Q: An arginine sits on a helix beside a strand of the target, an Actinomycetospora thiamine-binding protein domain-containing protein. How does the starting minibinder meet it?

Target: MDKYRVLLMTDLTRLDDDGLADLYERLTEIGGVPTVPSGVLEVTGTTKATDAREAVAEVGRVLENALTAMNRPCRVIGVQAGEVPTPRA

Binder: SNSANRILLGAIFKVEVDEDGEPVERTQAVFRYVDPGEDREAVADELRARARRIARQYGTANPEIELDAAN

The two are predicted to dock like this:
């Protein structure tokens, strides 16, 4: 398995600072970092997977679950994923 | 709820990155959900263009791009 950094671009707007903080806390398992660079939510997360599509599916599932719990469901409209170095022993 | 009717298209390519003075090949990918009624070939072309832009940022002029169309 390799480590992937996944960027999810969504259509979610109007997420205030309290919402961002709540989302941060819900995304810790993937090291998730939510931002609103153009007023629209983007999330970066990291996971181990066998390929990029599997990594995207896992990070996407975590984000979807978190937003559903916040009663803020959205659509993921775009994705970028990249293999990243794993820390050495 | 609205992801059930969308196809996730991807463009997968490799870039060369410098790690501790050694060139290493790393997988990069861009994906986009395609809504019903969208032109899938147009989305694929968009993904190829984005893949080339990212690869050029890593110094790869002509990446080999593999399209991926799974749900």
């Amino acid at each position: 398995m390799d480590k992937y950094r996944v960027l999810l671009m969504t259509d979610l707007t109007r997420l205030d600072d309290d919402g961002l903080a709540d989302l941060y806390e819900r995304l810790t398992e993937i090291g998730g970092v939510p931002t609103v660079p153009s007023g629209v939510l983007e999330v970066t997360g990291t996971t181990k997977a066998t390929d990029a599509r599997e990594a995207v599916a896992e990070v996407g599932r975590v984000l979807e679950n978190a937003l559903t719990a916040m009663n803020r469901p959205c659509r993921v409209i775009g994705v970028q994923a990249g293999e990243v170095p794993t820390p050495r022993a | 709820s609205n992801s059930a009717n969308r196809i996730l298209l991807g463009a997968i390519f490799k870039v060369e990155v410098d790690e501790d003075g050694e060139p290493v090949e790393r997988t990069q990918a861009v994906f986009r959900y395609v809504d019903p009624g969208e032109d899938r070939e147009a989305v694929a072309d968009e993904l190829r263009a984005r893949a080339r832009r990212i690869a050029r940022q890593y110094g790869t002029a002509n990446p080999e791009i593999e399209l991926d169309a799974a749900n």

A: Every structure and binding effect here comes from prediction, not laboratory measurement. That arginine, target R53, meets binder L8, F31, D68 and A70. The binder's second strand pairs with the backbone of target V79, A81 and E83.

Q: Is the binder with R26S and F31D worse than the start?

A: Yes, far worse in prediction, with no reliable pose. The second strand gives up R26's salt bridge to target E83 and F31's ring against target A52, R53, V56 and V79. Aspartate probably suits that largely hydrophobic patch poorly.

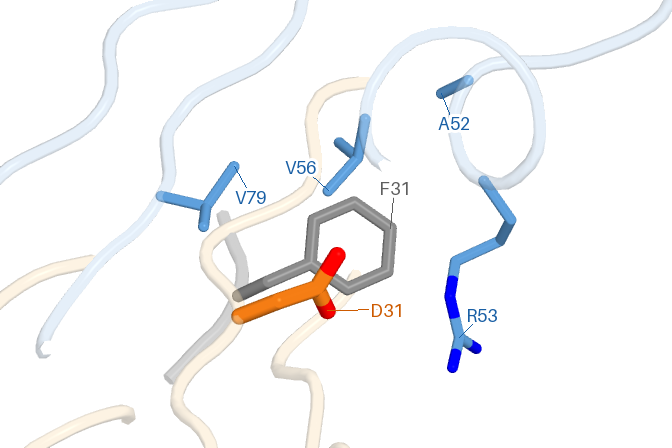
F31D, old side chain gray and new orange, with target A52, R53, V56 and V79 in blue. Dashes in these pictures mark polar contacts in a single prediction; the text goes by what most predictions agree on, which may be fewer bonds.

Q: Should P23K and A70S go into affinity maturation?

A: Yes; predicted binding improves, making this the parent sequence. Loop residue 70 keeps touching target R53 and adds a backbone hydrogen bond to it. That may help, though K23, without steady target contact, arrives simultaneously.

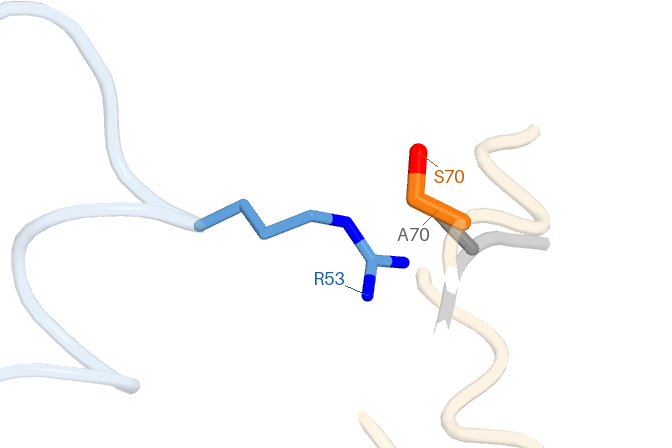
A70S beside target R53.

Q: Do K14P, A29S, I54M and N71D affect binding at all?

A: Yes, they weaken predicted binding sharply, leaving no dependable pose. Proline may disrupt the first strand, while A29, paired with target A81, also changes. I54 and N71 only graze the target in the parent sequence.

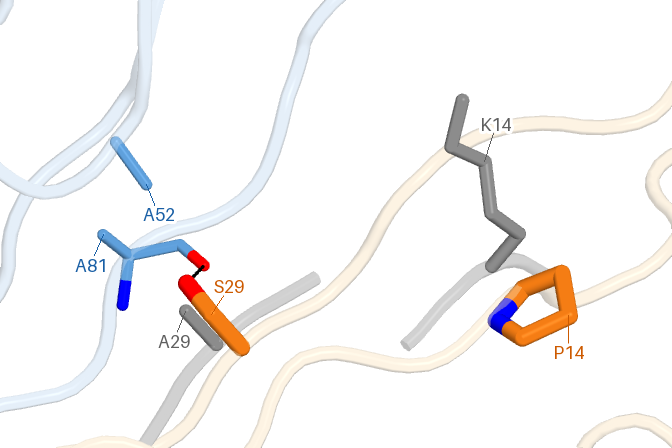
A29S and K14P with target A52 and A81.

Q: Is the S3D, A4P, E25P, E64D candidate worse?

A: No, it's predicted to bind better and becomes the parent sequence. Contacts don't explain why: position 25 still brushes target E83, and the three loop positions have no steady target partner.

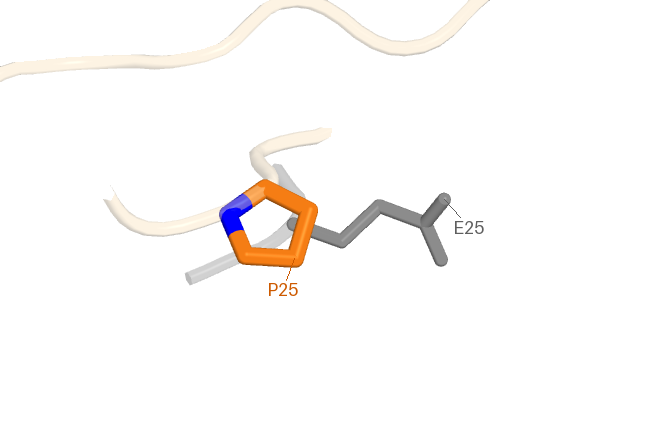
E25P on the binder.

Q: Should N2K, G10A, Q28D and Y33H go forward?

A: No; modelled binding falls steeply, with no trustworthy pose. Histidine may replace Y33 poorly against target V76, and D28 could repel target E83.

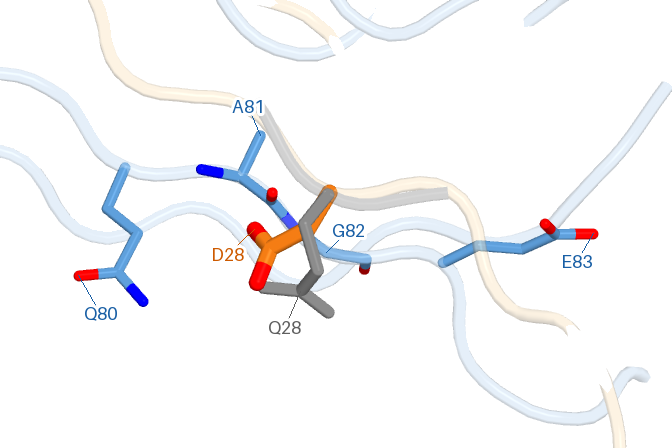
Q28D, laid onto the earlier pose, with target Q80 through E83.

Q: Do T27Y, A29K, V30H and I54T change binding?

A: Yes, it's predicted to be much weaker, with placement uncertain. In the parent sequence, T27 rests on target Y4, and V30 and I54 on target Q80. Three larger side chains may crowd the pairing strand.

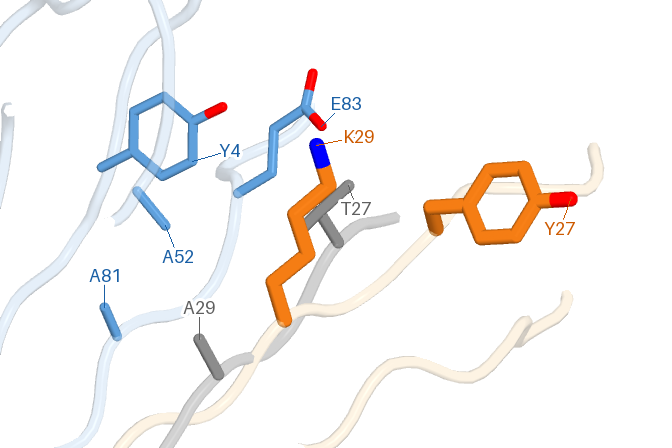
A29K and T27Y with target Y4, A52, A81 and E83.

Q: Is T27S with Q28R worse than the parent sequence?

A: Yes, far worse in the model. Serine keeps the backbone bonds to target E83 but loses target Y4, suggesting threonine's methyl group matters. R28 gains contact with target G82 and a hydrogen bond to target E83's backbone, yet could share the blame.

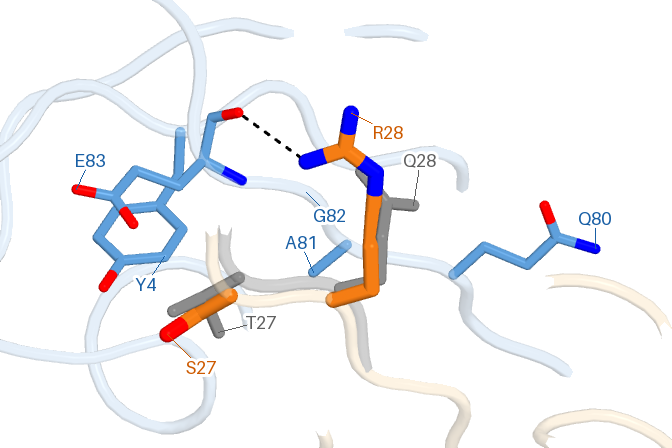
T27S and Q28R with target Y4 and Q80 through E83.

Q: Should R50Q and L67I be kept?

A: Yes; they boost predicted binding and join the parent sequence. Helix position 50 shifts from grazing target M9 and V79 to grazing target Q80, while 67 has no steady target contact. That leaves the gain unexplained.

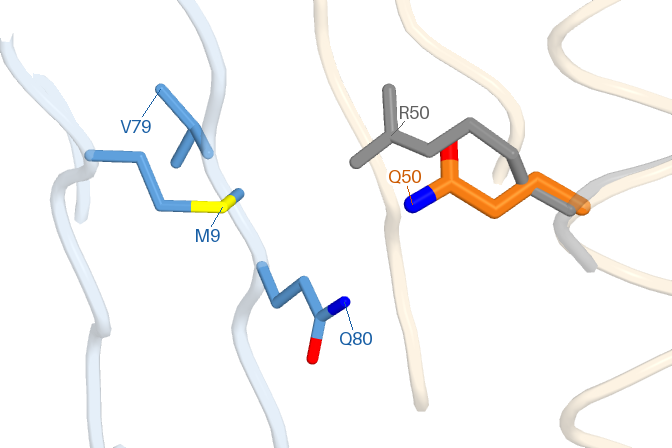
R50Q with target M9, V79 and Q80.

Q: Do I7T and R40L do anything?

A: Not really; they're predicted to be neutral, so the parent sequence stays. Neither strand position 7 nor helix position 40 steadily touches the target, before or after.

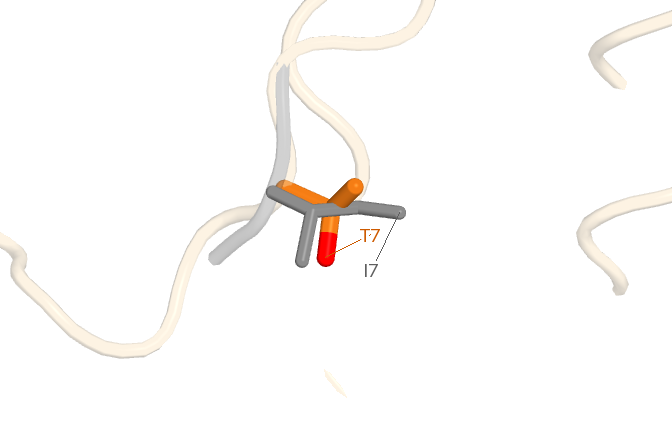
I7T on the binder.

Q: Is the D68K, S70E candidate a poorer binder?

A: Yes, much poorer in prediction. D68's salt bridge to target R53 disappears, as do the backbone hydrogen bonds from binder positions 8, 68 and 70. Lysine probably repels the arginine, and E70 merely lies against it.

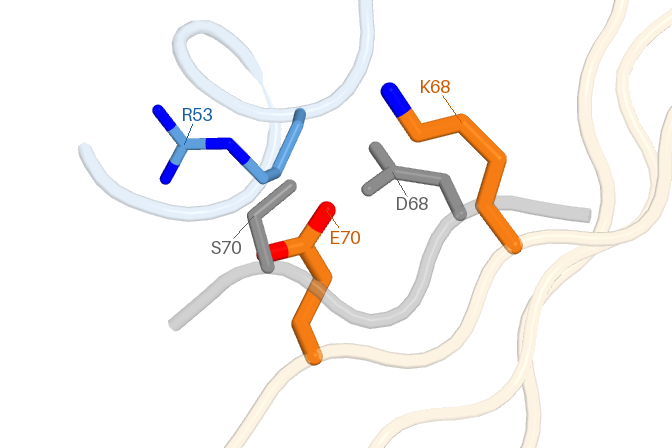
S70E and D68K beside target R53.

Q: Should binder mutations E38V, R40L, R53E and A61E advance?

A: Yes; computed binding improves, and the parent sequence takes all four. None steadily contacts the target, but binder Y33 gains a backbone hydrogen bond with target I77. The benefit may be indirect, through longer strand pairing.

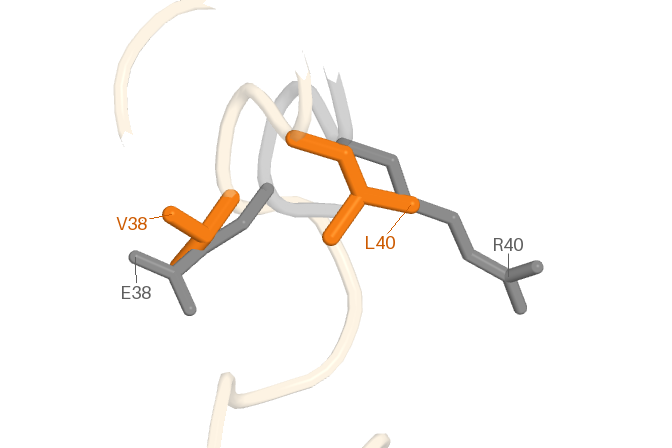
E38V and R40L on the binder.

Q: Do A29F, R32L, Y33W and S70Y make a difference?

A: Yes, predicted binding drops heavily, and no pose is convincing. Bulkier rings may disturb the backbone bonds that A29, Y33 and S70 make with target A81, I77 and R53, respectively.

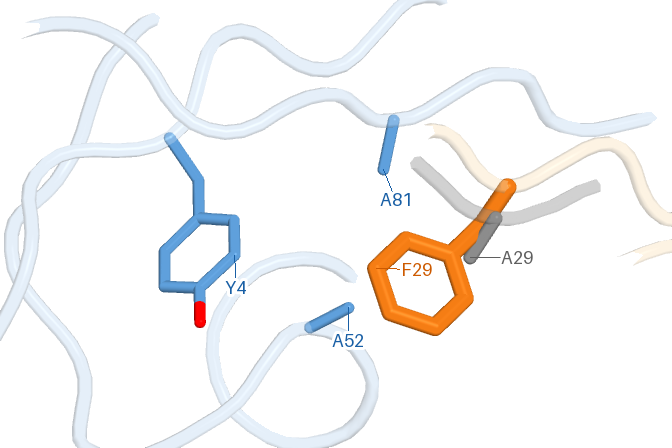
A29F with target Y4, A52 and A81.

Q: Is the G10W, Y33L, I54Y, A69Q candidate worse?

A: Yes, it's expected to bind far worse, its placement unresolved. Tryptophan may not fit where G10 skirts target R53, and leucine removes the ring lying against target V76.

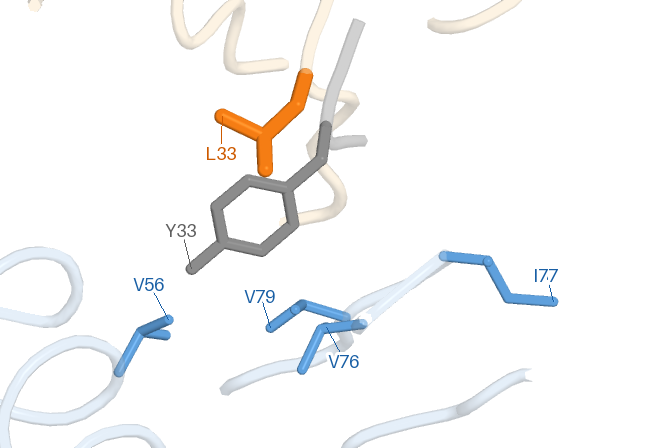
Y33L with target V56, V76, I77 and V79.

Q: Should S1A, G10Y, E19D and T27V enter affinity maturation?

A: No; they severely undermine modelled binding, giving no credible pose. Bulk at position 10 is again a suspect, and shortening E19 could cost its contact with target P85.

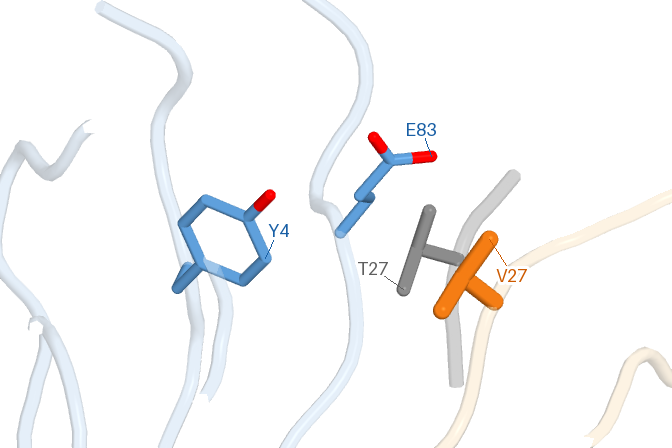
T27V with target Y4 and E83.

Q: Do S1Y, V30S, R32D and D35L alter binding?

A: Yes, they greatly weaken it in prediction, without a settled pose. Leucine cannot retain loop residue D35's salt bridge to target R75, and S30 and D32 may destabilize the pairing strand.

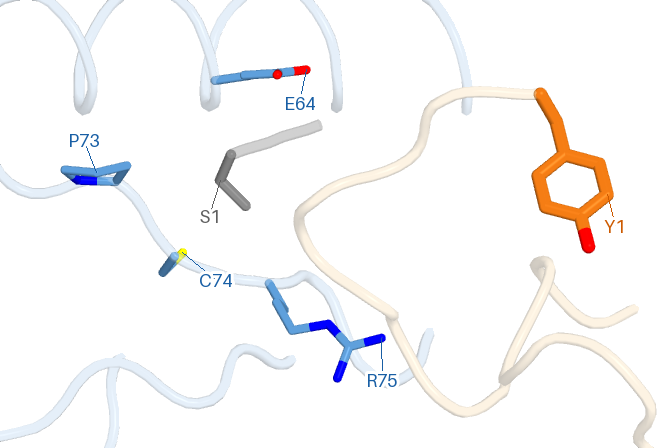
S1Y, laid onto the earlier pose, with target E64, P73, C74 and R75.

Q: Is the R26H, T27V, D35Y, D68W candidate weaker?

A: Yes, far weaker by prediction. V27 preserves threonine's contacts, but the others trade salt bridges to target E83, R75 and R53 for packing or hydrogen bonds, probably a poor exchange. Binder R6 also leaves target R75 and V76 for target E64.

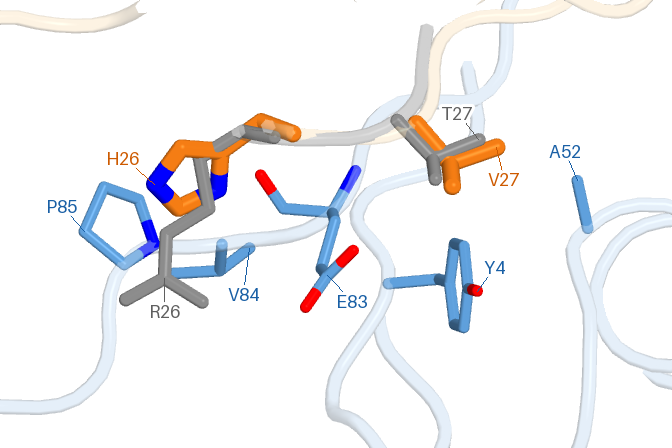
T27V and R26H with target Y4, E83 and P85.

Q: Should N2R, D3Q, R26T and R32W be carried forward?

A: No; computed binding suffers badly. D3 has a salt bridge to target R75 in the current parent sequence; that goes, along with R26's to target E83. Binder T27 and F31 also lose packing against target Y4 and V79, respectively, which may add to the damage.

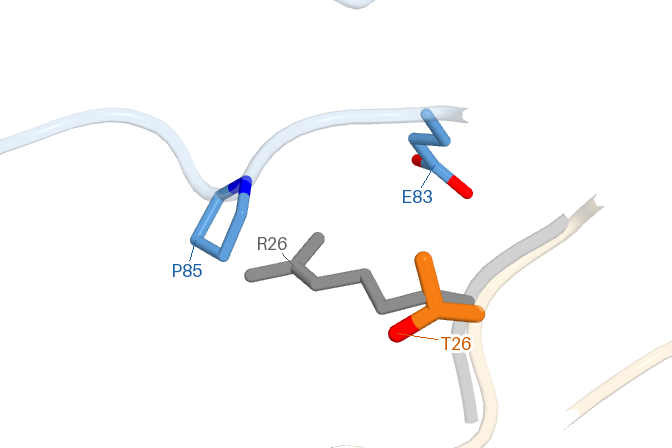
R26T with target E83 and P85.

Q: Do D3A, F31I, Y33F and S70D matter to binding?

A: Yes, it's predicted to be far weaker, with no clear pose. Losing D3's charge near target R75, F31's ring on the hydrophobic patch or Y33's hydroxyl could each contribute.

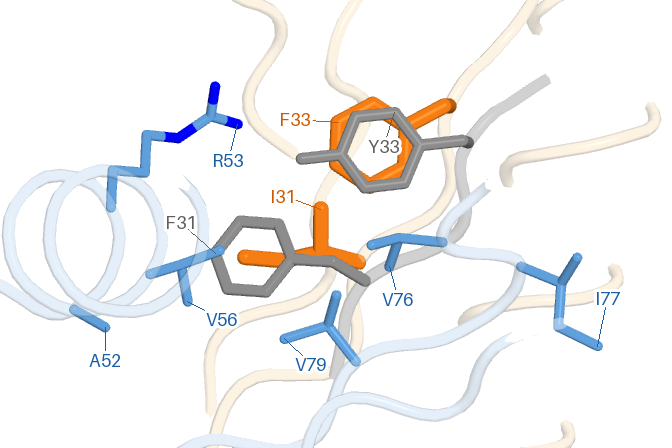
F31I and Y33F with target A52, R53, V56, V76, I77 and V79.

Q: Which candidate is best overall?

A: The one carrying S3D, A4P, P23K, E25P, E38V, R40L, R50Q, R53E, A61E, E64D, L67I and A70S, predicted to bind far better than the start.

Its sequence: SNDPNRILLGAIFKVEVDEDGEKVPRTQAVFRYVDPGVDLEAVADELRAQAREIARQYGTENPDIEIDASN

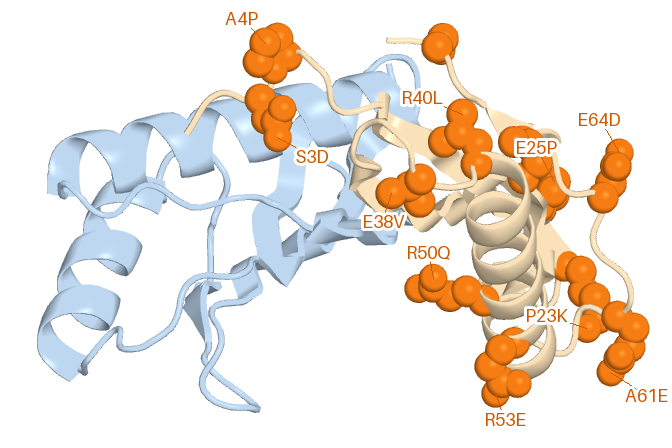
The final complex, target pale blue and binder pale orange, with side chains differing from the start as orange spheres.

Q: What does this target want from a binder?

A: The predictions favor a strand whose positions 27, 29, 31 and 33 pair with target E83, A81, V79 and I77. Along it, they favor threonine at 27 against target Y4, a small residue at 29, phenylalanine at 31 on the hydrophobic patch and tyrosine at 33 against target V76.

Around that strand, they favor complementary charges: R26 for target E83, D3 and D35 for target R75, and D68 for target R53, which also bonds to the backbone of binder L8 and S70.

The mutations come in groups, so individual preferences remain inferences. Still, the predictions argue against removing those salt bridges, replacing F31's ring, or adding bulk at binder G10 and A29.